# Side-chain swaps in an antibody Fv against a JAB domain-containing protein

The target is a JAB domain-containing protein from Bacillaceae, or possibly one domain of it: MQRADTFIMKKEVYLEMINCCRQKLPLEGCGLISGREGFGETLWCLPDSSISQSMFYISQDTLFSVVKQIEKRNEKLTGVFHSHPTTPAYPSSYDIRNNPYSHLAYLIVSFKKSEPDVGIFKIINQKHVSPLKIKVV

The starting Fv, numbered sequentially along each chain, is: VH: EVQLLESGGRLVQPGGSLTLSCAASGFPIRYGIISWLRQAPGKGLEWVSGIDGVFEATYYAASVKGRFTISRDNSKNTLYLQMNSLTADDTAVYYCAKVVSKENSGLALAYWGQGTLVTVSS VL: DIQMTQSPSTLSASVGDRVNITCRASQSIRIFLAWYQQKPGKAPKFLMYKFSTLATGVPSRFSGSGSGTEFTLTISSLQPDDFATYYCQHARDFPITFGQGTKVEIK

Predicted starting complex, target first:
């Protein structure tokens, strides 16, 4: 990770994230991002998340399978993402309270406008929201 | 089959420290959501701390935050609870428990160990 | 934090009785309620989750109803094995919390 206030991700991963979320409209999409050195190098689009905006509701077997593949690639989790079909790219009160992952980049893809908008944050202690800069390479 | 076995409970003096262990089998602890719970003599169940193995996130009840630390050793498939600054209010049987693996189950605790007794007394 | 309140605290019943135990959450937990049975000197036994889904091996005389903030555990015809303490648990998110327990005693 080059800087504490910047998240670096591959262009292909950025575009995959948007496509993953677009395919789920009008429902929320969600998934994981992995890489080396804190970077976003691989995207993991998770199956149907219509029931929950929380990873606690996704099957542990699904998460287990994804994390095994991440580890096989010699990568680690670096980010989590979900979409807001009709609201801005900023975490809601619910998003903040339900994200205990202070060490991961928290990404929101918004489809409120005609062009997708992406916001990136660190959420600290399920309370403090710190925006990050994105660098797409 | 999922099995959990707690150990390390003993008598300690107030202000003392203690580490509890929970040996897991039947699933890799690396990926599990697992909690410590306790039950004081004659009292109800109280959640103490939890860990989400996949996301490396830890959680604490307000009553223990800053004093207790949950951790794991993936190579030993073992969960730990480091307890510091113990008081009589921490006297209880301590359980570890694993969350159900099924979709839409939330944080329901399907598998429990048999418990280990911690007594904090002069 | 979400507070879970059970009633009654103690219930006296006979074999064959229908038993209802209620559990109220201080805010909505949607469907994410679990029930446990505990006998003296034993660890809690997983009984039910998603407010109405029976855990493996739990007899069909146990059932659950409710949603949101109000939930009920029903034992349709109490058996000798059912004399125990029952706890509800909110399972929506961390921190999880339990009701104070309902002791079902022989009359």
């Amino acid at each position: 990770m080059q800087r504490a206030d910047t998240f670096i991700m591959k262009k292909e991963v950025y575009l995959e994230m948007i496509n993953c979320c677009r395919q789920k409209l009008p429902l929320e999409g969600c998934g994981l991002i992995s890489g080396r050195e804190g970077f976003g190098e691989t995207l993991w689009c998770l199956p149907d998340s219509s029931i929950s905006q929380s990873m606690f509701y996704i099957s542990q077997d699904t998460l287990f399978s994804v994390v095994k593949q991440i580890e096989k690639r010699n990568e680690k989790l670096t980010g989590v993402f979900h979409s807001h079909p009709t609201t801005p790219a900023y975490p809601s009160s619910y998003d903040i309270r339900n994200n205990p992952y202070s060490h991961l980049a928290y990404l929101i893809v918004s489809f409120k406008k005609s062009e997708p908008d992406v916001g990136i944050f660190k959420i600290i202690n399920q309370k403090h929201v710190s925006p990050l800069k994105i660098k797409v390479v | 089959e999922v099995q959990l076995l707690e150990s390390g409970g003993r008598l300690v003096q107030p202000g003392g420290s203690l580490t509890l262990s929970c040996a897991a089998s039947g699933f890799p602890i690396r990926y599990g959501i697992i909690s410590w719970l306790r039950q004081a003599p004659g009292k109800g169940l109280e959640w103490v701390s939890g860990i989400d193995g996949v996301f490396e996130a830890t959680y604490y009840a307000a009553s223990v935050k800053g004093r207790f630390t949950i951790s794991r050793d993936n190579s030993k498939n073992t969960l730990y609870l480091q307890m510091n600054s113990l008081t009589a209010d921490d006297t209880a049987v301590y359980y570890c428990a694993k969350v159900v693996s099924k979709e839409n189950s939330g944080l329901a605790l399907a598998y429990w160990g048999q418990g280990t007794l911690v007594t904090v007394s002069s | 934090d979400i507070q879970m309140t059970q009633s009654p605290s103690t219930l006296s019943a006979s074999v064959g009785d229908r038993v209802n135990i209620t559990c109220r959450a201080s805010q909505s937990i949607r469907i994410f309620l679990a029930w446990y049975q505990q006998k003296p000197g034993k660890a809690p036994k997983f009984l039910m989750y998603k407010f109405s889904t029976l855990a493996t091996g739990v007899p069909s005389r146990f059932s659950g109803s409710g949603s949101g903030t109000e939930f009920t555990l029903t034992i349709s015809s109490l058996q000798p094995d059912d004399f125990a303490t029952y706890y509800c648990q909110h399972a929506r998110d961390f921190p999880i919390t339990f009701g104070q327990g309902t002791k079902v005693e022989i009359k």

All structures and outcomes here are computed predictions about the interface, and none has been tested by experiment.

## The heavy-chain loops and their light-chain neighbours

For heavy-chain F55V, the predicted call is worse. The swap replaces a broad aromatic ring in CDR-H2 with a short, branched side chain. Neither the starting Fv nor the mutant is placed reliably on the target, so the loss of hydrophobic surface is only a possible cause. The starting Fv remains the parent sequence, the best design so far and the one on which the next mutant is built.

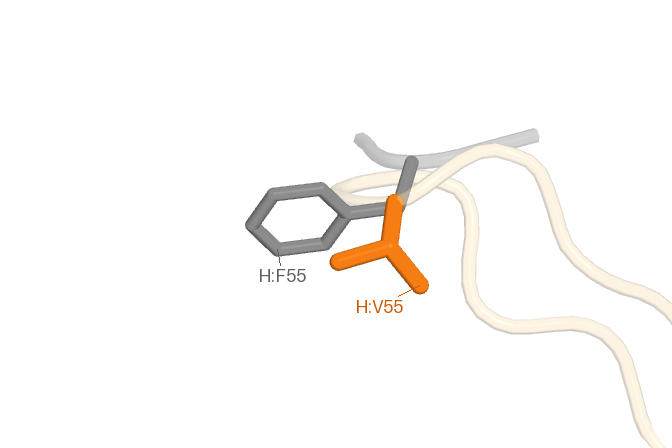
Heavy-chain F55V is shown with the old binder laid onto the new pose, the old side chain gray and the new one orange; target residues, blue in close-ups, are too distant to appear here. In every panel, a dashed line is a polar contact in that particular model; the discussion ignores those that don't recur across predictions.

Heavy-chain Y31R brings a predicted loss in complex formation. In CDR-H1, a flat, neutral phenol gives way to a flexible, positively charged side chain. The position may prefer a ring or tolerate charge poorly, but the docking is too uncertain to tell. The swap is dropped.

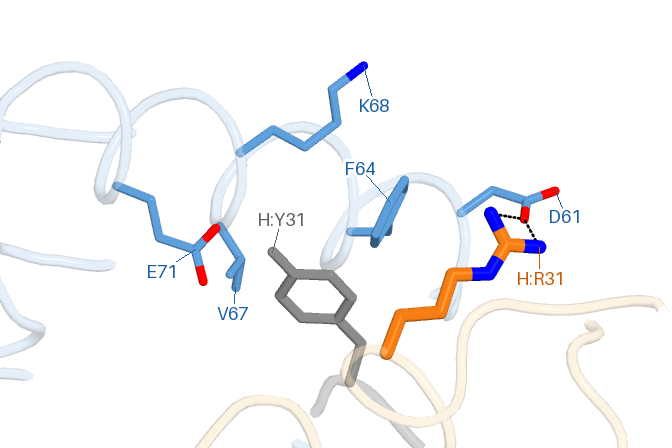
Heavy-chain Y31R is shown with target D61, F64, V67, K68 and E71.

Heavy-chain R30Y/Y59I/G106I with light-chain R92M can be thought of as a downgrade to predicted binding. Spread over all three heavy-chain loops and CDR-L3, these swaps remove two positive charges, an aromatic ring at position 59 and a flexible glycine. No dependable contacts explain the result, no single swap can be blamed, and none is kept.

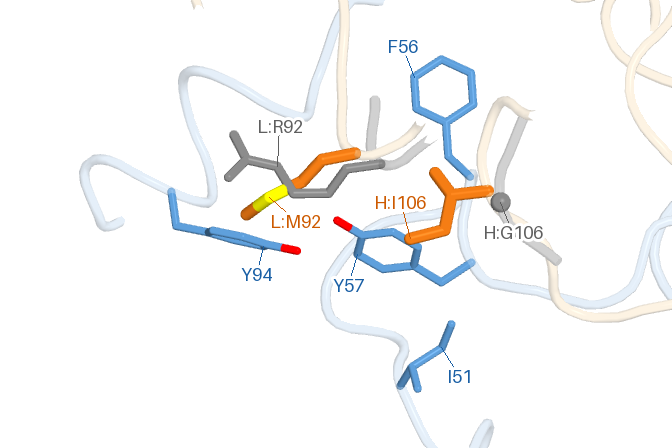
Light-chain R92M and heavy-chain G106I appear beside target I51, F56, Y57 and Y94.

The computed verdict on heavy-chain S101D is worse. A small hydroxyl in CDR-H3 becomes a carboxylate, which is costly to bury without a partner. That cost may matter here, although there is no trustworthy model of the complex to confirm it. Serine stays.

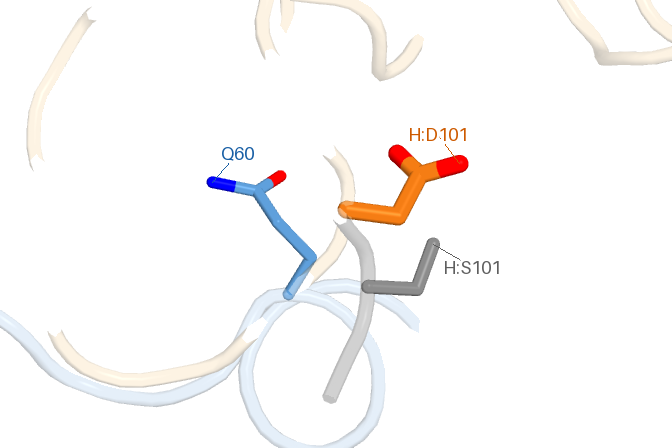
Heavy-chain S101D is shown next to target Q60.

For heavy-chain Y31H/Y59S/E103P with light-chain D93E, the modelled consequence for complex formation is a loss. Two tyrosines shrink, proline constrains the CDR-H3 backbone, and an acidic side chain in CDR-L3 lengthens. With the binding geometry unresolved before and after, these effects cannot be separated, and the mutant is set aside.

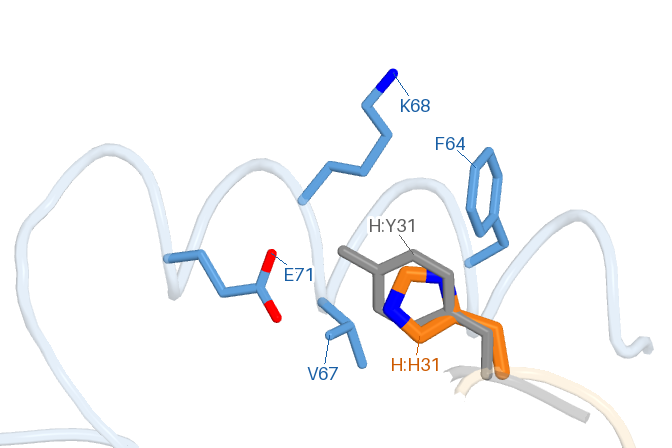
Heavy-chain Y31H is drawn with target F64, V67, K68 and E71.

Heavy-chain L107I reads as a neutral swap for predicted binding. This CDR-H3 residue keeps its size and hydrophobicity while its branch point moves, which may be why little changes. The placement of the Fv is still uncertain, and the parent sequence retains leucine.

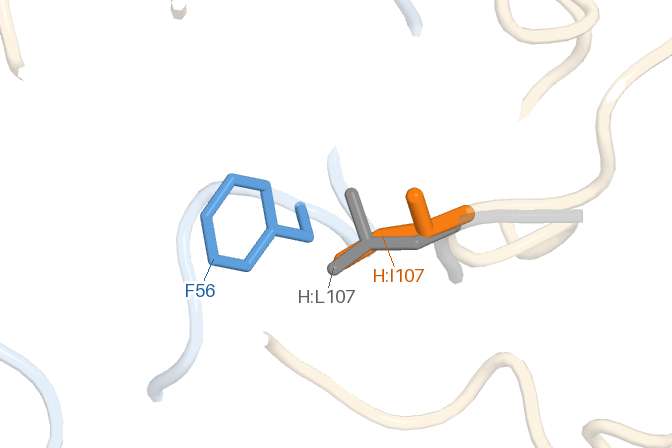
Heavy-chain L107I is shown beside target F56.

For heavy-chain A57G, the predicted call is no real difference. Removing a methyl group from CDR-H2 gives the backbone more freedom but yields no settled complex. The methyl appears to matter little in this background, and the swap is not carried forward.

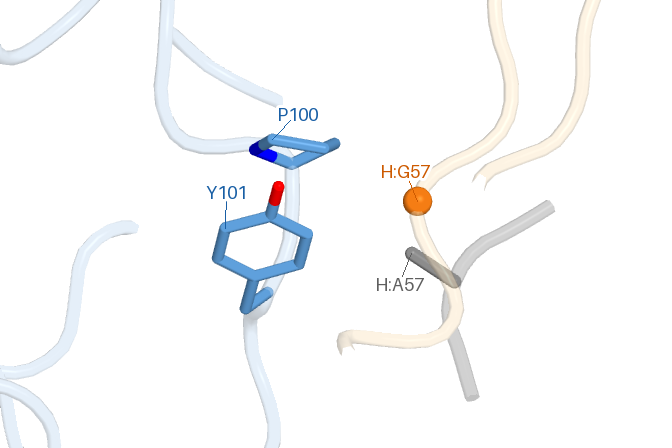
Heavy-chain A57G appears with target P100 and Y101.

Heavy-chain G106L with light-chain R30Q produces a computed loss in complex formation. CDR-H3 gains bulk and CDR-L1 loses a positive charge, again without reliable contacts to interpret. Both mutants that enlarge heavy-chain G106 have fared worse, which could reflect a need for room or flexibility there, but each also carries other swaps. The parent sequence is unchanged.

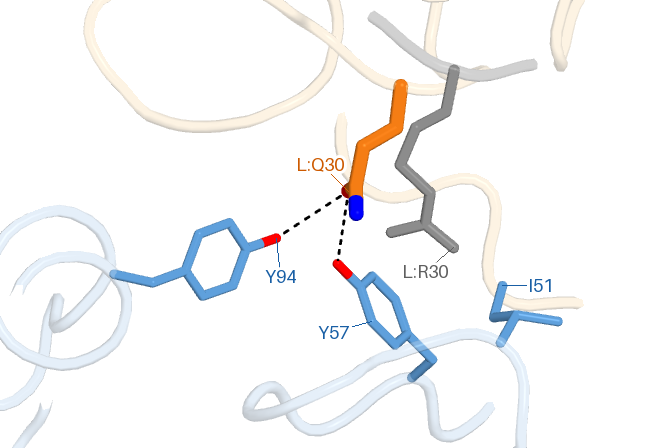
Light-chain R30Q is shown with target I51, Y57 and Y94.

Heavy-chain Y31L/V54M/S101H with light-chain R92Y amounts to a downgrade in expected binding. The swaps touch every heavy-chain loop and CDR-L3, and the model is too uncertain to supply an explanation. Heavy-chain Y31 and S101 have each responded poorly to a single swap, so they are plausible contributors. This mutant is also discarded.

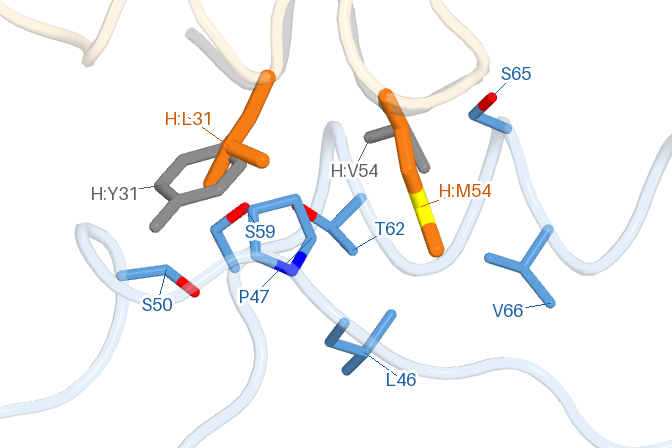
Heavy-chain Y31L/V54M is shown with the old binder laid onto the new pose, near target L46, P47, S50, S59, T62, S65 and V66.

## The surface around target F56 and Y57

The computed verdict on light-chain F32L/F94L is about the same. Unlike the parent sequence, this mutant is placed well enough for contacts to be read: light-chain L32 in CDR-L1 rests against target Y57, and light-chain L94 in CDR-L3 against target F56. Aliphatic side chains thus seem able to cover these target rings, but the pair offers no overall advantage and is not retained.

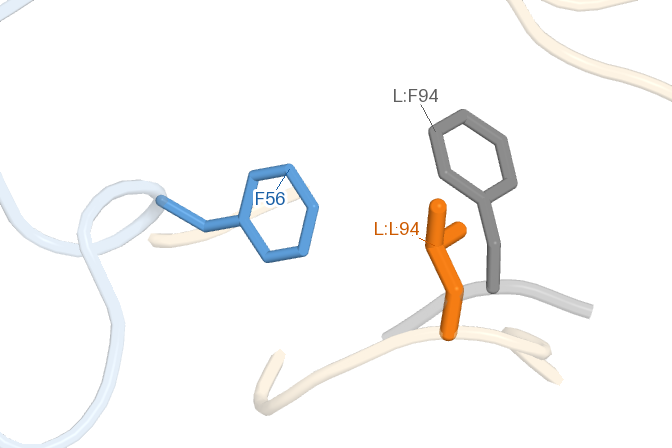
Light-chain F94L is drawn beside target F56.

Heavy-chain I33L brings a large predicted gain in complex formation. Where the parent sequence has no dependable orientation, the mutant adopts a defined one, although the new CDR-H1 leucine only grazes target F56 and Q60. Such faint contact does not explain the size of the effect. Moving the branch away from the backbone may let the surrounding loops settle into a shape that suits the target. This mutant becomes the parent sequence.

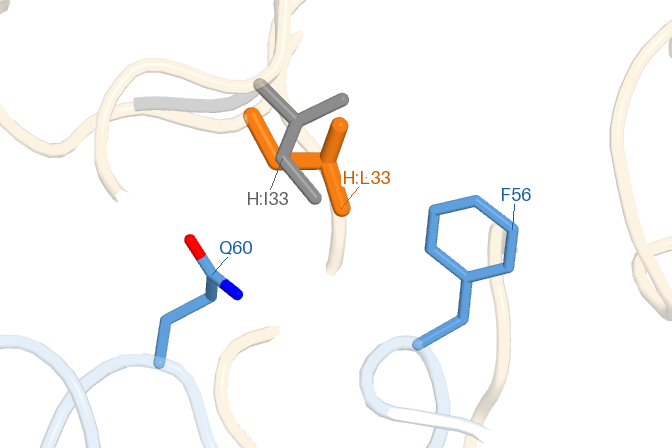
Heavy-chain I33L is shown with target F56 and Q60.

Heavy-chain D52Y with light-chain F51A/R92L/D93N can be thought of as an upgrade to predicted binding. In CDR-H2, the old aspartate merely brushes target F56 and Y101. The tyrosine lies against target M55, F56, Q60 and L63, and forms hydrogen bonds to target Q60 and the backbone of target M55. A ring tipped with a hydroxyl plausibly suits this largely nonpolar patch better than a short, charged group does.

In CDR-L3, light-chain L92 preserves the hydrogen bond that the arginine made through its backbone to target Y57, and adds packing against target Y94. Light-chain N93 touches target Y94 and N98, whereas the aspartate touched target F56. Light-chain position 51, in CDR-L2, makes no persistent contact in either form.

Elsewhere, heavy-chain A57 now meets target P100 and the backbone of light-chain F94 hydrogen-bonds to target N98, while heavy-chain E103 loses its packing with target I58 and its hydrogen bonds to target S59. The tyrosine is the most conspicuous change, but its contribution is not isolated. All four swaps enter the parent sequence.

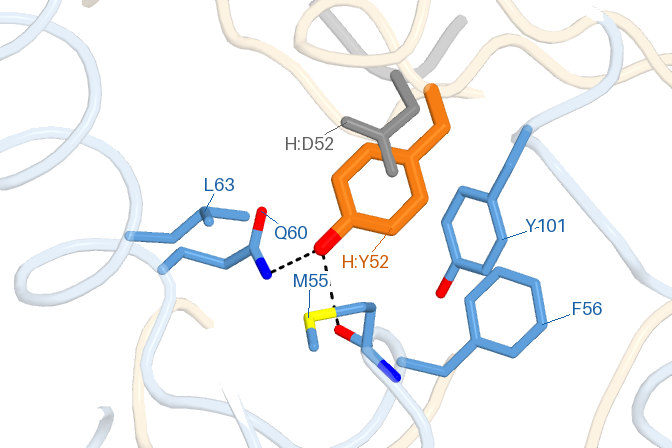
Heavy-chain D52Y is shown among target M55, F56, Q60, L63 and Y101.

## Heavy-chain contacts from target Q60 to P100

For heavy-chain Y59N, the predicted call is far worse. In the parent sequence, this CDR-H2 tyrosine lies against target P100 and hydrogen-bonds to the backbone of target N98. With asparagine, the Fv can no longer be placed reliably. Asparagine can form hydrogen bonds, but it probably lacks both the reach for this one and the flat surface to cover the proline. Tyrosine is kept.

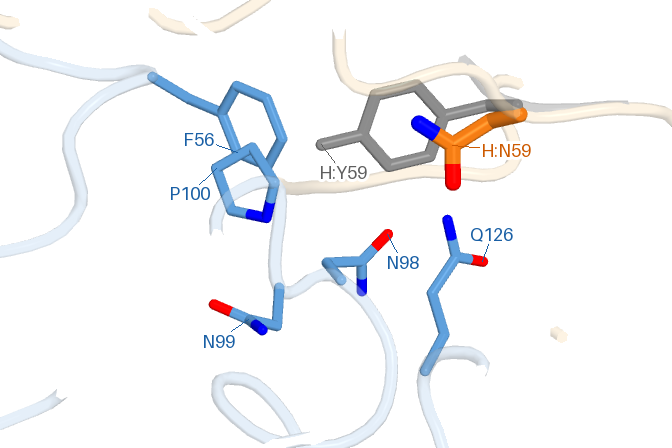
Heavy-chain Y59N is shown with the mutant laid onto the earlier design's pose, beside target F56, N98, N99, P100 and Q126.

For heavy-chain Y31F/L33F/S101I/L107F, the modelled consequence is a large loss in complex formation. Beforehand, heavy-chain Y31 lies along target F64, V67 and K68 and hydrogen-bonds to target E71. Heavy-chain S101 pairs backbone to backbone with target Q60, heavy-chain L107 presses on target F56, and heavy-chain L33 sits at the edge of both those residues.

The mutant has no credible docking geometry. Phenylalanine at position 31 lacks the hydroxyl for a hydrogen bond, and the other three swaps may crowd the space around target F56 and Q60, though their shares of the loss are unknown. The parent sequence stands.

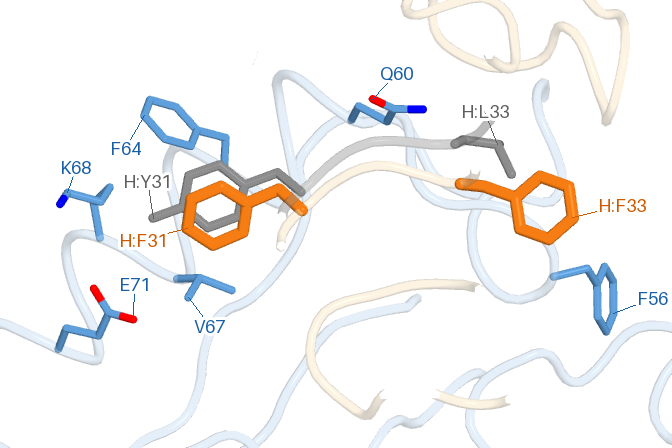
Heavy-chain Y31F/L33F appears with target F56, Q60, F64, V67, K68 and E71.

## The light-chain edge of the interface

Light-chain F32I/N93D reads as an upgrade to expected binding. Isoleucine in CDR-L1 covers target I51 and Y57 as the phenylalanine did, so a ring appears unnecessary there. In CDR-L3, the return to the original aspartate keeps contact with target Y94 and exchanges target N98 for F56. Light-chain F94 loses its backbone hydrogen bond to target N98, and heavy-chain Y52 stops packing against target Q60 while still hydrogen-bonding to it. These contacts do not clearly account for the gain, and neither swap can be credited alone. Both are carried forward.

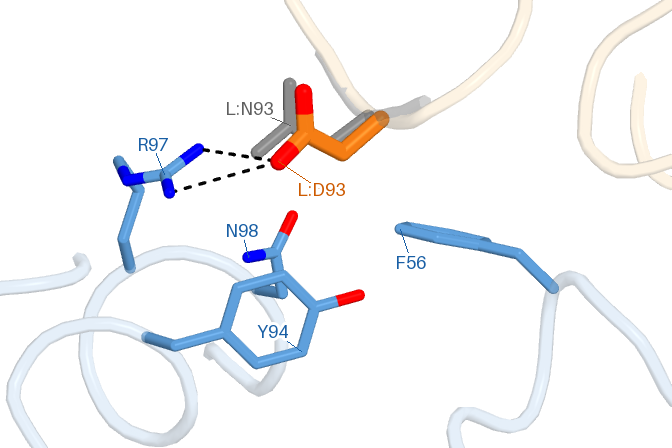
Light-chain N93D is shown with target F56, Y94, R97 and N98.

## The interface as a whole

The best design overall carries heavy-chain I33L/D52Y and light-chain F32I/F51A/R92L. It is predicted to bind far better than the starting Fv, with moderate confidence in the modelled interface.

Its sequence is: VH: EVQLLESGGRLVQPGGSLTLSCAASGFPIRYGLISWLRQAPGKGLEWVSGIYGVFEATYYAASVKGRFTISRDNSKNTLYLQMNSLTADDTAVYYCAKVVSKENSGLALAYWGQGTLVTVSS VL: DIQMTQSPSTLSASVGDRVNITCRASQSIRIILAWYQQKPGKAPKFLMYKASTLATGVPSRFSGSGSGTEFTLTISSLQPDDFATYYCQHALDFPITFGQGTKVEIK

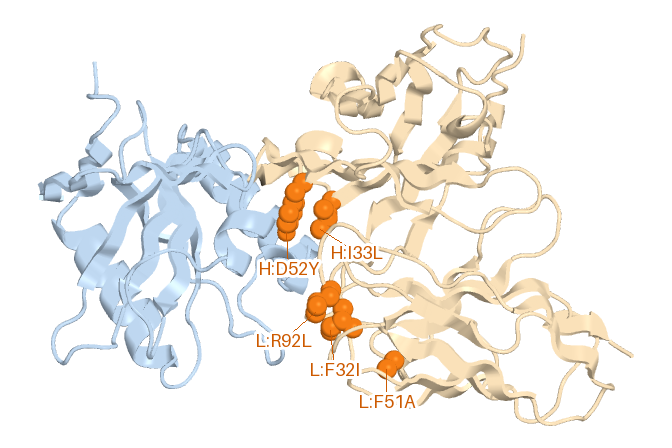
The whole final complex is shown with the target pale blue, the binder pale orange and the side chains that differ from the start as orange spheres.

The predictions favor a binder that covers a broad hydrophobic surface and secures it with hydrogen bonds. Target F56 is the hub, surrounded by heavy-chain Y52, Y59 and L107 and light-chain D93 and F94. Aromatic heavy-chain residues carry much of the interface. Heavy-chain F55 nestles among target L32, M55, L63, L77, V80 and Y101, which suggests in hindsight why valine falls short. Tyrosines at heavy-chain positions 31, 52 and 59 each combine packing with hydrogen bonding, and heavy-chain R30 adds a salt bridge to target E71.

Between these anchors, the models favor modest side chains of suitable shape. Leucine is strongly preferred to isoleucine at heavy-chain position 33, while the two are about equivalent at position 107 in the starting background. CDR-H3 pairs its backbone with the target's, through heavy-chain S101 to target Q60 and heavy-chain N104 to target Y57, and a small, neutral residue appears to suit position 101. Light-chain positions 32 and 92 accept aliphatic residues, although these are only tested alongside other swaps.

The predictions argue against shrinking heavy-chain F55 or Y59, and against placing arginine at heavy-chain position 31 or aspartate at 101. More tentatively, since the evidence comes from combined swaps, they disfavor extra bulk at heavy-chain positions 33, 101, 106 and 107.